Student: The target is the twitching motility protein PilT from Eubacteriales, possibly just one domain of it: MVQILAGEKGEGKTKILIDLANESVSTSDGDVIYIDDDKRHIYDLNHKIRFVEVSEFPLANYRELIGFIYGIFSQNSDITKVFVDGIFKIVQSLGNEDLIKLVARLDSMSKAYNVDFVLAGNVDPAELPKEVEQYIRK

The starting binder is a nanobody, numbered sequentially along its chain: QVQLVETGGGLVQPGGSLKLSCAASGSTSSIFVMGWYRQAPGKQRELVATMRKKGSSYSEDSVKGRFTISRDNAKNTVYLQMNSLKPEDTAVYYCNAAVITFPPIEYWGQGTQVTVSS

This is the structural model for those sequences.
């Protein structure tokens, strides 16, 4: 599954994402990754979750994020869930066309490798491109 | 380094059943997921079902409830039980195995023909 957690800043997306990540530890048959640029969130996460802090590692585009995710997978084939907090901050250039391509690629990876992705971002869901509407979490 | 051999294809009547088998040999310890893809004449190859070594599986909506993927880890073999076959299931079925490296490596079998026809 690929899910997009969209909402404007201050709408509680990070808390929802952390709660989802913590819940997934007890229900997951594999390892959980949480990618974020805010070190403070590690204190709210279950210690079994692998926190990946990326503030010092800017990703220029969505292809670099895909490569980064593959790099993580190459070290641990037991990963079943990946949470990304702040997708539009982590990827420096992520316009609508690239978002469509990113989500399509993650959906293909999710089906081929049985891995779930949850992407959170500060964006009005109504402003997201139509091609990703099916992935928007309510 | 990984070889995949499919068996079990053939001609079957609508509503019939087939069981496909794919045995992996060679450097199999690093295989993380195996699966089945199919390609009908004039169409793009499409995913049918995948299964992780550790039990998780996925099946496309068009075959869900009719096709079941399973595996025997001791034999490095994946199976596709195909029930309630329809003419639309006619395709060459390919076995796939993925090794998670950087970049990922995927291996493909030669394919086995499944024909659903009266």
């Amino acid at each position: 599954m690929v899910q997009i957690l969209a909402g404007e800043k201050g709408e509680g997306k990070t808390k929802i994402l952390i709660d989802l990540a913590n819940e997934s530890v007890s229900t997951s048959d594999g390892d959980v990754i949480y990618i974020d640029d805010d070190k403070r969130h590690i204190y709210d996460l279950n210690h079994k979750i692998r926190f990946v802090e990326v503030s010092e590692f800017p990703l220029a585009n969505y292809r670099e994020l895909i490569g980064f995710i593959y790099g993580i997978f190459s070290q641990n084939s037991d990963i079943t869930k990946v949470f990304v907090d702040g997708i539009f901050k982590i990827v420096q250039s992520l316009g609508n066309e690239d978002l469509i391509k990113l989500v399509a690629r993650l959906d293909s990876m999710s089906k081929a490798y049985n891995v779930d992705f949850v992407l959170a971002g500060n964006v009005d869901p109504a402003e997201l491109p139509k091609e990703v509407e099916q992935y928007i979490r309510k | 380094q990984v070889q995949l051999v499919e068996t079990g294809g053939g001609l079957v009547q609508p509503g019939g059943s087939l069981k496909l088998s794919c045995a992996a040999s060679g450097s199999t310890s690093s295989i993380f997921v195996m699966g089945w893809y199919r390609q009908a004449p004039g169409k793009q190859r499409e995913l049918v079902a995948t299964m992780r070594k550790k039990g998780s599986s996925y099946s496309e909506d068009s075959v869900k409830g009719r096709f079941t993927i399973s595996r025997d880890n001791a034999k490095n073999t994946v199976y596709l039980q195909m029930n309630s076959l329809k003419p639309e299931d006619t395709a060459v079925y390919y076995c796939n195995a993925a090794v998670i490296t950087f970049p990922p490596i995927e291996y493909w079998g030669q394919g086995t023909q499944v024909t659903v026809s009266s």

Where does it sit?

Tutor: Against the target's helical residues Tyr70, Ser74 and Lys111 to Tyr113, and loop residues including Ser77 to Ile79 and Asn114. All structures and effects here are computed predictions, with no binding measurements behind them. Each step makes replacements in the parent, the best design so far.

Student: What happens with Arg52Tyr in CDR2 and Phe102Asn in CDR3?

Tutor: Predicted binding is sharply reduced. In the parent, Arg52 hydrogen-bonds to the target backbone at Ser77, Ile79 and Tyr113, while Phe102 covers the target's Gly67, Tyr70 and Gly71. The variant has no reliable pose, and either replacement could be responsible.

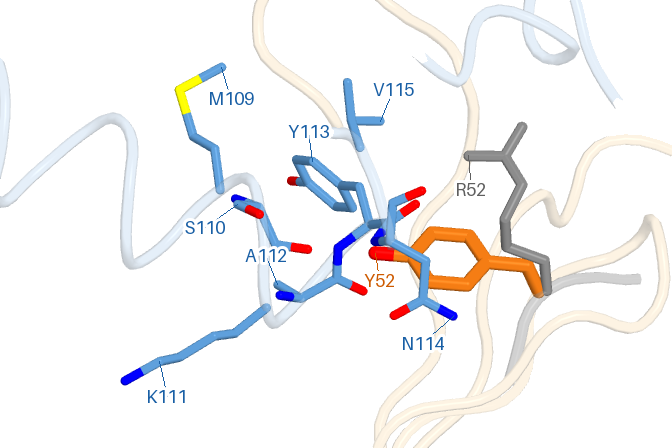
Arg52Tyr near target Tyr113 and Asn114, overlaid on the parent's pose, with the old side chain gray, the new one orange and target residues blue. These views use one predicted model apiece and draw its polar contacts as dashes; only those that persist from model to model count as bonds in the text.

Student: And Pro104Leu, in CDR3?

Tutor: Predicted binding is essentially unchanged, so the parent stays. Proline lies against the target's Tyr70, whereas leucine meets its Tyr113, and the binder's Phe102 loses touch with target Tyr70 and Gly71. The new nonpolar contact may offset those losses.

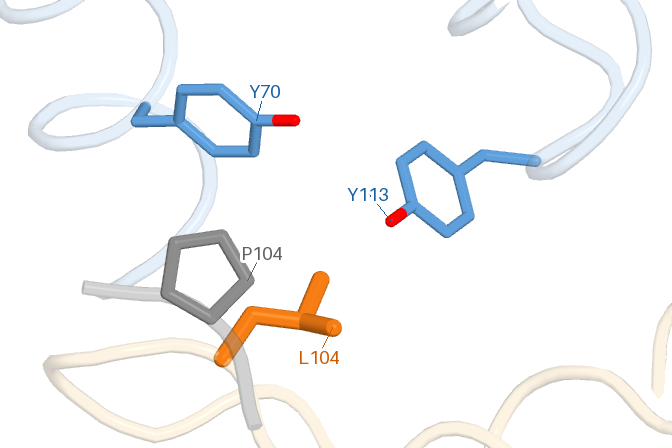
Pro104Leu with target Tyr70 and Tyr113.

Student: What about Arg52Tyr with Lys54Arg, both in CDR2?

Tutor: That leaves predicted binding greatly reduced, with no trustworthy pose. The parent's Lys54 forms a salt bridge with the target's Asp78, which arginine could in principle preserve. Suspicion therefore falls on tyrosine, whose single hydroxyl cannot mimic arginine's several hydrogen-bond donors.

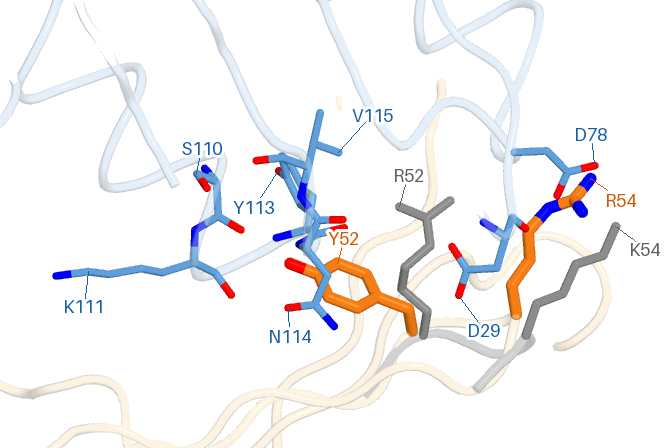
Arg52Tyr and Lys54Arg overlaid on the parent's pose, near target Asp29, Asp78 and Tyr113.

Student: Suppose we combine Arg52Leu and Lys54Tyr?

Tutor: Predicted binding is reduced. Leucine's side chain cannot hydrogen-bond to the target backbone, and tyrosine lacks the charge to pair with the target's Asp78. Without a dependable pose, that is only chemical inference.

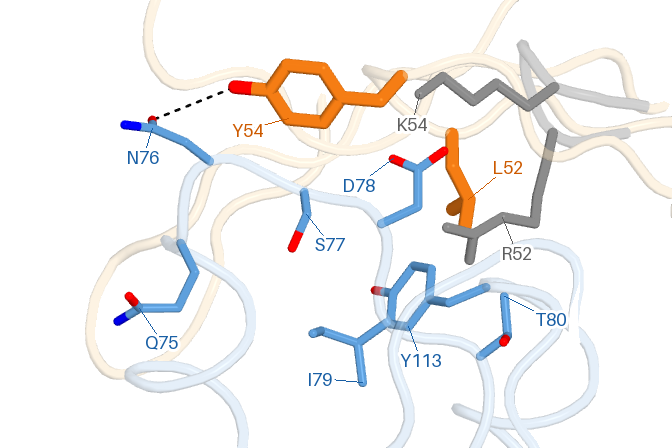
Arg52Leu and Lys54Tyr beside target Ser77, Asp78 and Ile79.

Student: And Arg52Leu with Lys54Asn?

Tutor: Here predicted binding is heavily reduced. Again two positive charges go, presumably taking the backbone bonds and salt bridge with them. The pose is too uncertain to explain why asparagine fares worse than tyrosine.

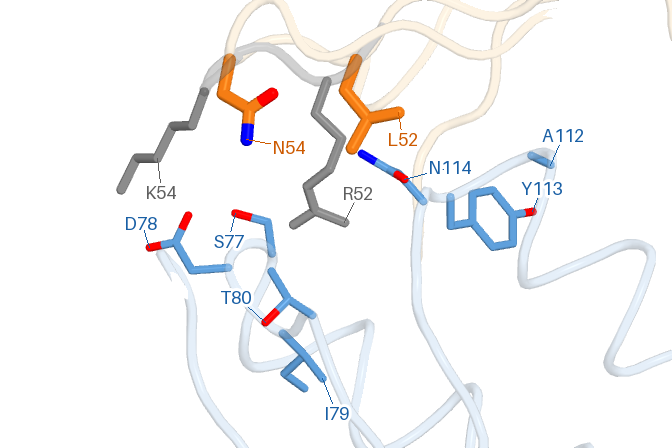
Arg52Leu and Lys54Asn with target Asp78, Ile79 and Tyr113.

Student: What if Arg52Leu comes with Val33Ala in CDR1?

Tutor: Predicted binding is much reduced, and the placement is unclear. Val33 rests against the target's Tyr113, and alanine offers less surface. Lys54 is intact this time, which points toward the missing arginine, though the smaller residue 33 may contribute.

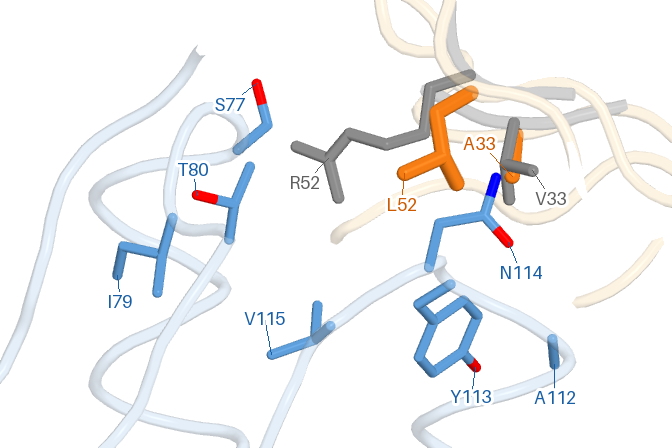
Arg52Leu and Val33Ala overlaid on the parent's pose, near target Ile79, Tyr113 and Asn114.

Student: How does Glu106Met in CDR3 fare?

Tutor: It gives reduced predicted binding. Glutamate hydrogen-bonds to the target's Tyr113, while methionine only grazes its Ala112. The binder's Ala98 gains contact with that tyrosine, but apparently cannot make up for a good hydrogen-bond acceptor.

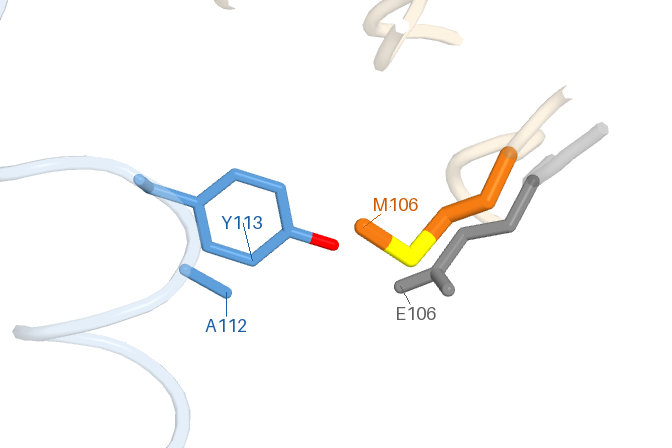
Glu106Met with target Ala112 and Tyr113.

Student: What do Lys53Pro in CDR2 and Ile100Ser in CDR3 do?

Tutor: Predicted binding is improved, and this becomes the parent. Isoleucine leaned on the target's Ser74; serine instead hydrogen-bonds to the backbone of its Phe73. Position 53 has no consistent target contact before or after, though proline may stiffen the loop. The binder's Ser56 gains a backbone hydrogen bond to target Asp29, while Lys54 loosens from target Asp78. Neither replacement can claim the gain alone.

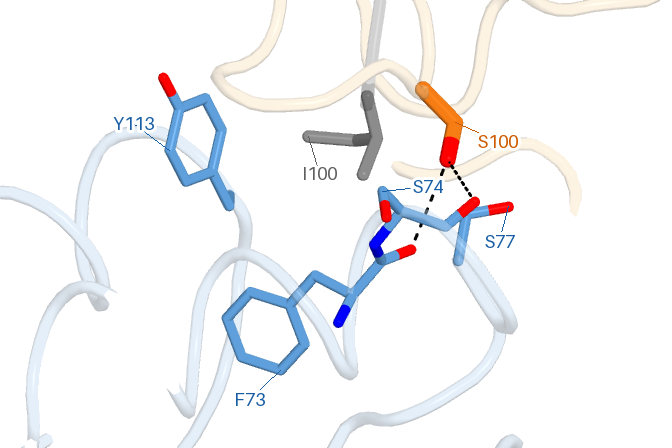
Ile100Ser with target Phe73, Ser74 and Ser77.

Student: What about Arg52Lys on that parent?

Tutor: Predicted binding is strongly reduced, although the charge is kept. Arginine here bonds to the target backbone at Ser77, Ile79, Tyr113 and Asn114; lysine holds only Ile79 and Tyr113. The binder's Ser56 and Ser57 gain bonds to target Asn114, but Thr50 loses its own, and Ser100 lets go of target Phe73. Arginine's broad, flat tip probably bridges these backbone groups better than a single amine.

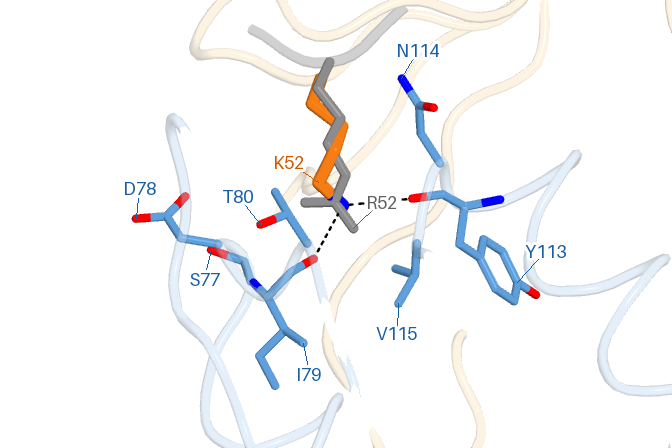
Arg52Lys with target Ser77, Ile79, Tyr113 and Asn114.

Student: And Pro103Gly in CDR3?

Tutor: Predicted binding is reduced. Proline sits against the target's Tyr70, but glycine merely brushes its Ser74. The binder's Phe102 also loses target Gly67 and Tyr70, and Thr50 its bond to target Asn114. The proline ring likely supplies both contact and a loop shape that positions Phe102.

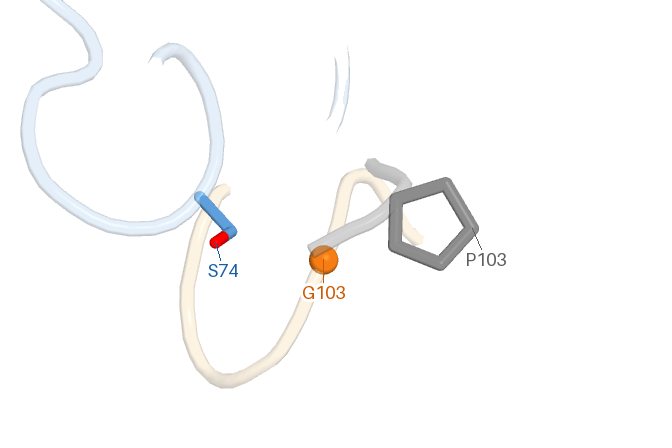
Pro103Gly near target Ser74, with the parent overlaid on the new pose.

Student: What comes of Arg52Gln with Lys54Arg?

Tutor: A large reduction in predicted binding, with no settled pose. This parent's Lys54 only skims the target's Asp29 and Asp78, so it has little to lose. The likelier cause is glutamine, which can donate hydrogen bonds but is shorter than arginine and uncharged.

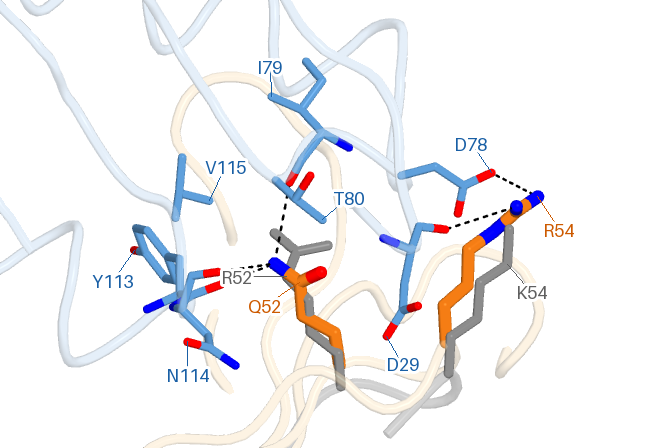
Arg52Gln and Lys54Arg near target Asp29, Asp78, Ile79 and Tyr113.

Student: How about Thr101Gly in CDR3?

Tutor: Predicted binding is improved, and the replacement is carried forward. Both residues hardly reach the target's Ser74, so the effect looks indirect. The binder's Ser100 switches its hydrogen bond from target Phe73 to Ser77, and Phe102 trades target Gly67 for Ser74. Glycine may let the loop bend into a better fit.

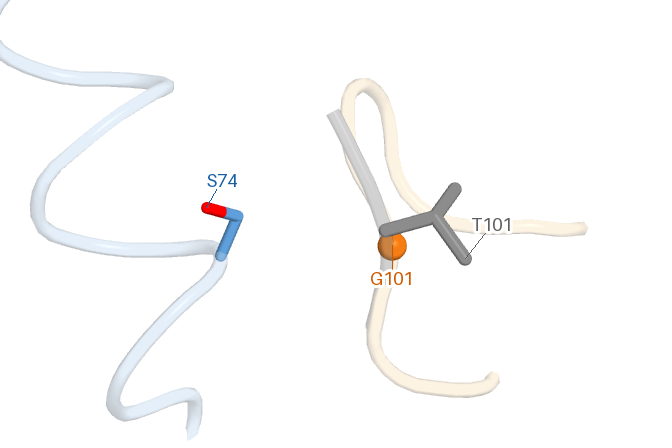
Thr101Gly beside target Ser74.

Student: Then Arg52Lys together with Pro103Ser?

Tutor: Predicted binding is severely reduced, and no convincing pose emerges. The pair removes both the arginine that bridges the target backbone and the proline against target Tyr70. Replacing either alone was costly earlier, so both may contribute.

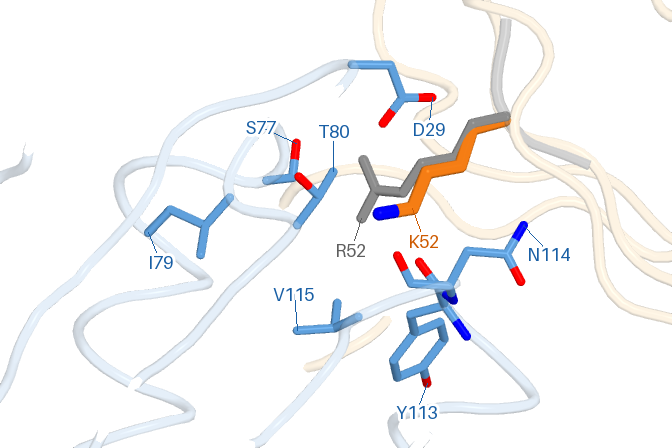
Arg52Lys overlaid on the parent's pose, near target Ser77, Ile79, Tyr113 and Asn114.

Student: And Arg52Lys with Pro104Leu?

Tutor: Predicted binding is about unchanged, and the parent is kept. Lysine again bonds to the target backbone only at Ile79 and Tyr113. Leucine retains proline's contacts with target Tyr70, Phe73 and Tyr113 and adds Ser74, while the binder's Phe32 gains target Asn76, Ile79 and Val115. That extra packing may compensate for lysine, even though Ser100 loses its bond and Phe102 slips off target Tyr70 and Gly71. So the cost of lysine seems to depend on context.

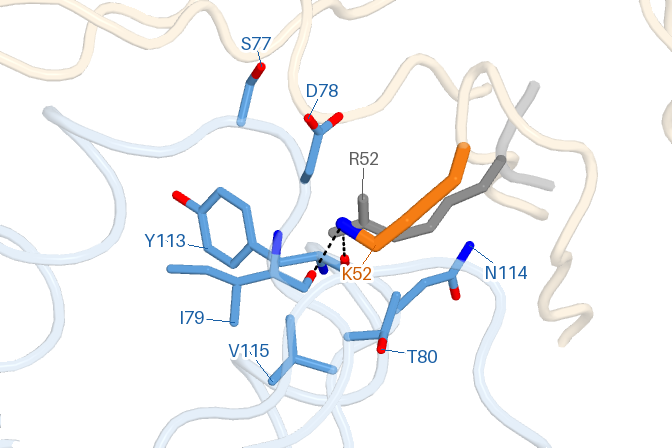
Arg52Lys with target Ile79, Thr80, Tyr113 and Asn114.

Student: What about Tyr58Arg in CDR2 with Pro103Gly?

Tutor: Predicted binding is reduced by a wide margin, leaving the pose undetermined. Tyr58 lies along the target's Lys111, where arginine would bring like charges together. Glycine at 103 already hurt an earlier parent, so arginine's share is uncertain.

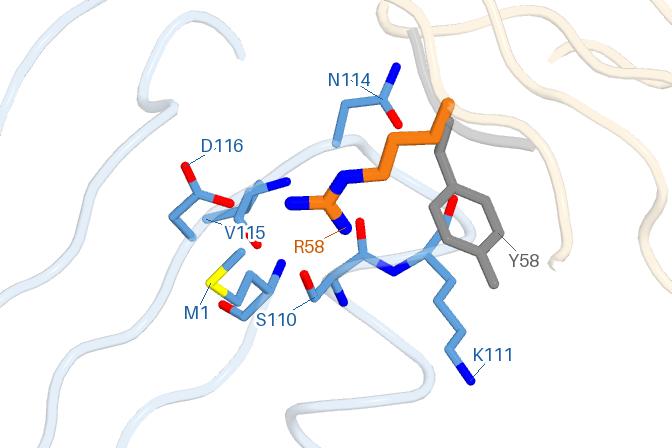
Tyr58Arg overlaid on the parent's pose, near target Lys111 and Asn114.

Student: Which design is best overall?

Tutor: The one carrying Lys53Pro, Ile100Ser and Thr101Gly. Its predicted binding is greatly improved over the start, with moderate confidence in the interface: QVQLVETGGGLVQPGGSLKLSCAASGSTSSIFVMGWYRQAPGKQRELVATMRPKGSSYSEDSVKGRFTISRDNAKNTVYLQMNSLKPEDTAVYYCNAAVSGFPPIEYWGQGTQVTVSS

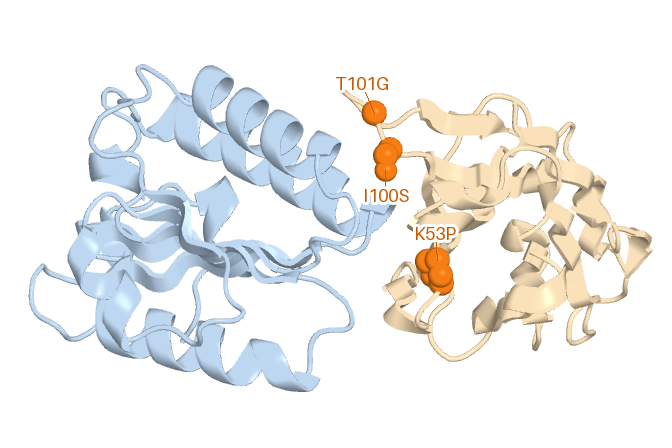
The final complex, with the target pale blue, the binder pale orange and side chains that differ from the start as orange spheres.

Student: So what does this target want from a binder?

Tutor: The predictions favor arginine at binder position 52, bonding to the target backbone at Ser77, Ile79, Tyr113 and Asn114. They favor surrounding the target's Tyr113 with the nonpolar Phe32 and Val33 and an acceptor such as Glu106. In CDR3, they favor a small polar residue at 100 and glycine at 101, followed by Phe102, Pro103 and proline or leucine at 104, covering the helix around target Tyr70. Thr50 and Tyr58 hold the target's Lys111 region, though neither is tested alone.

They argue against uncharged residues at 52, glycine at 103, methionine at 106 and, more tentatively, positive charge at 58. Even lysine at 52 breaks even only alongside Leu104.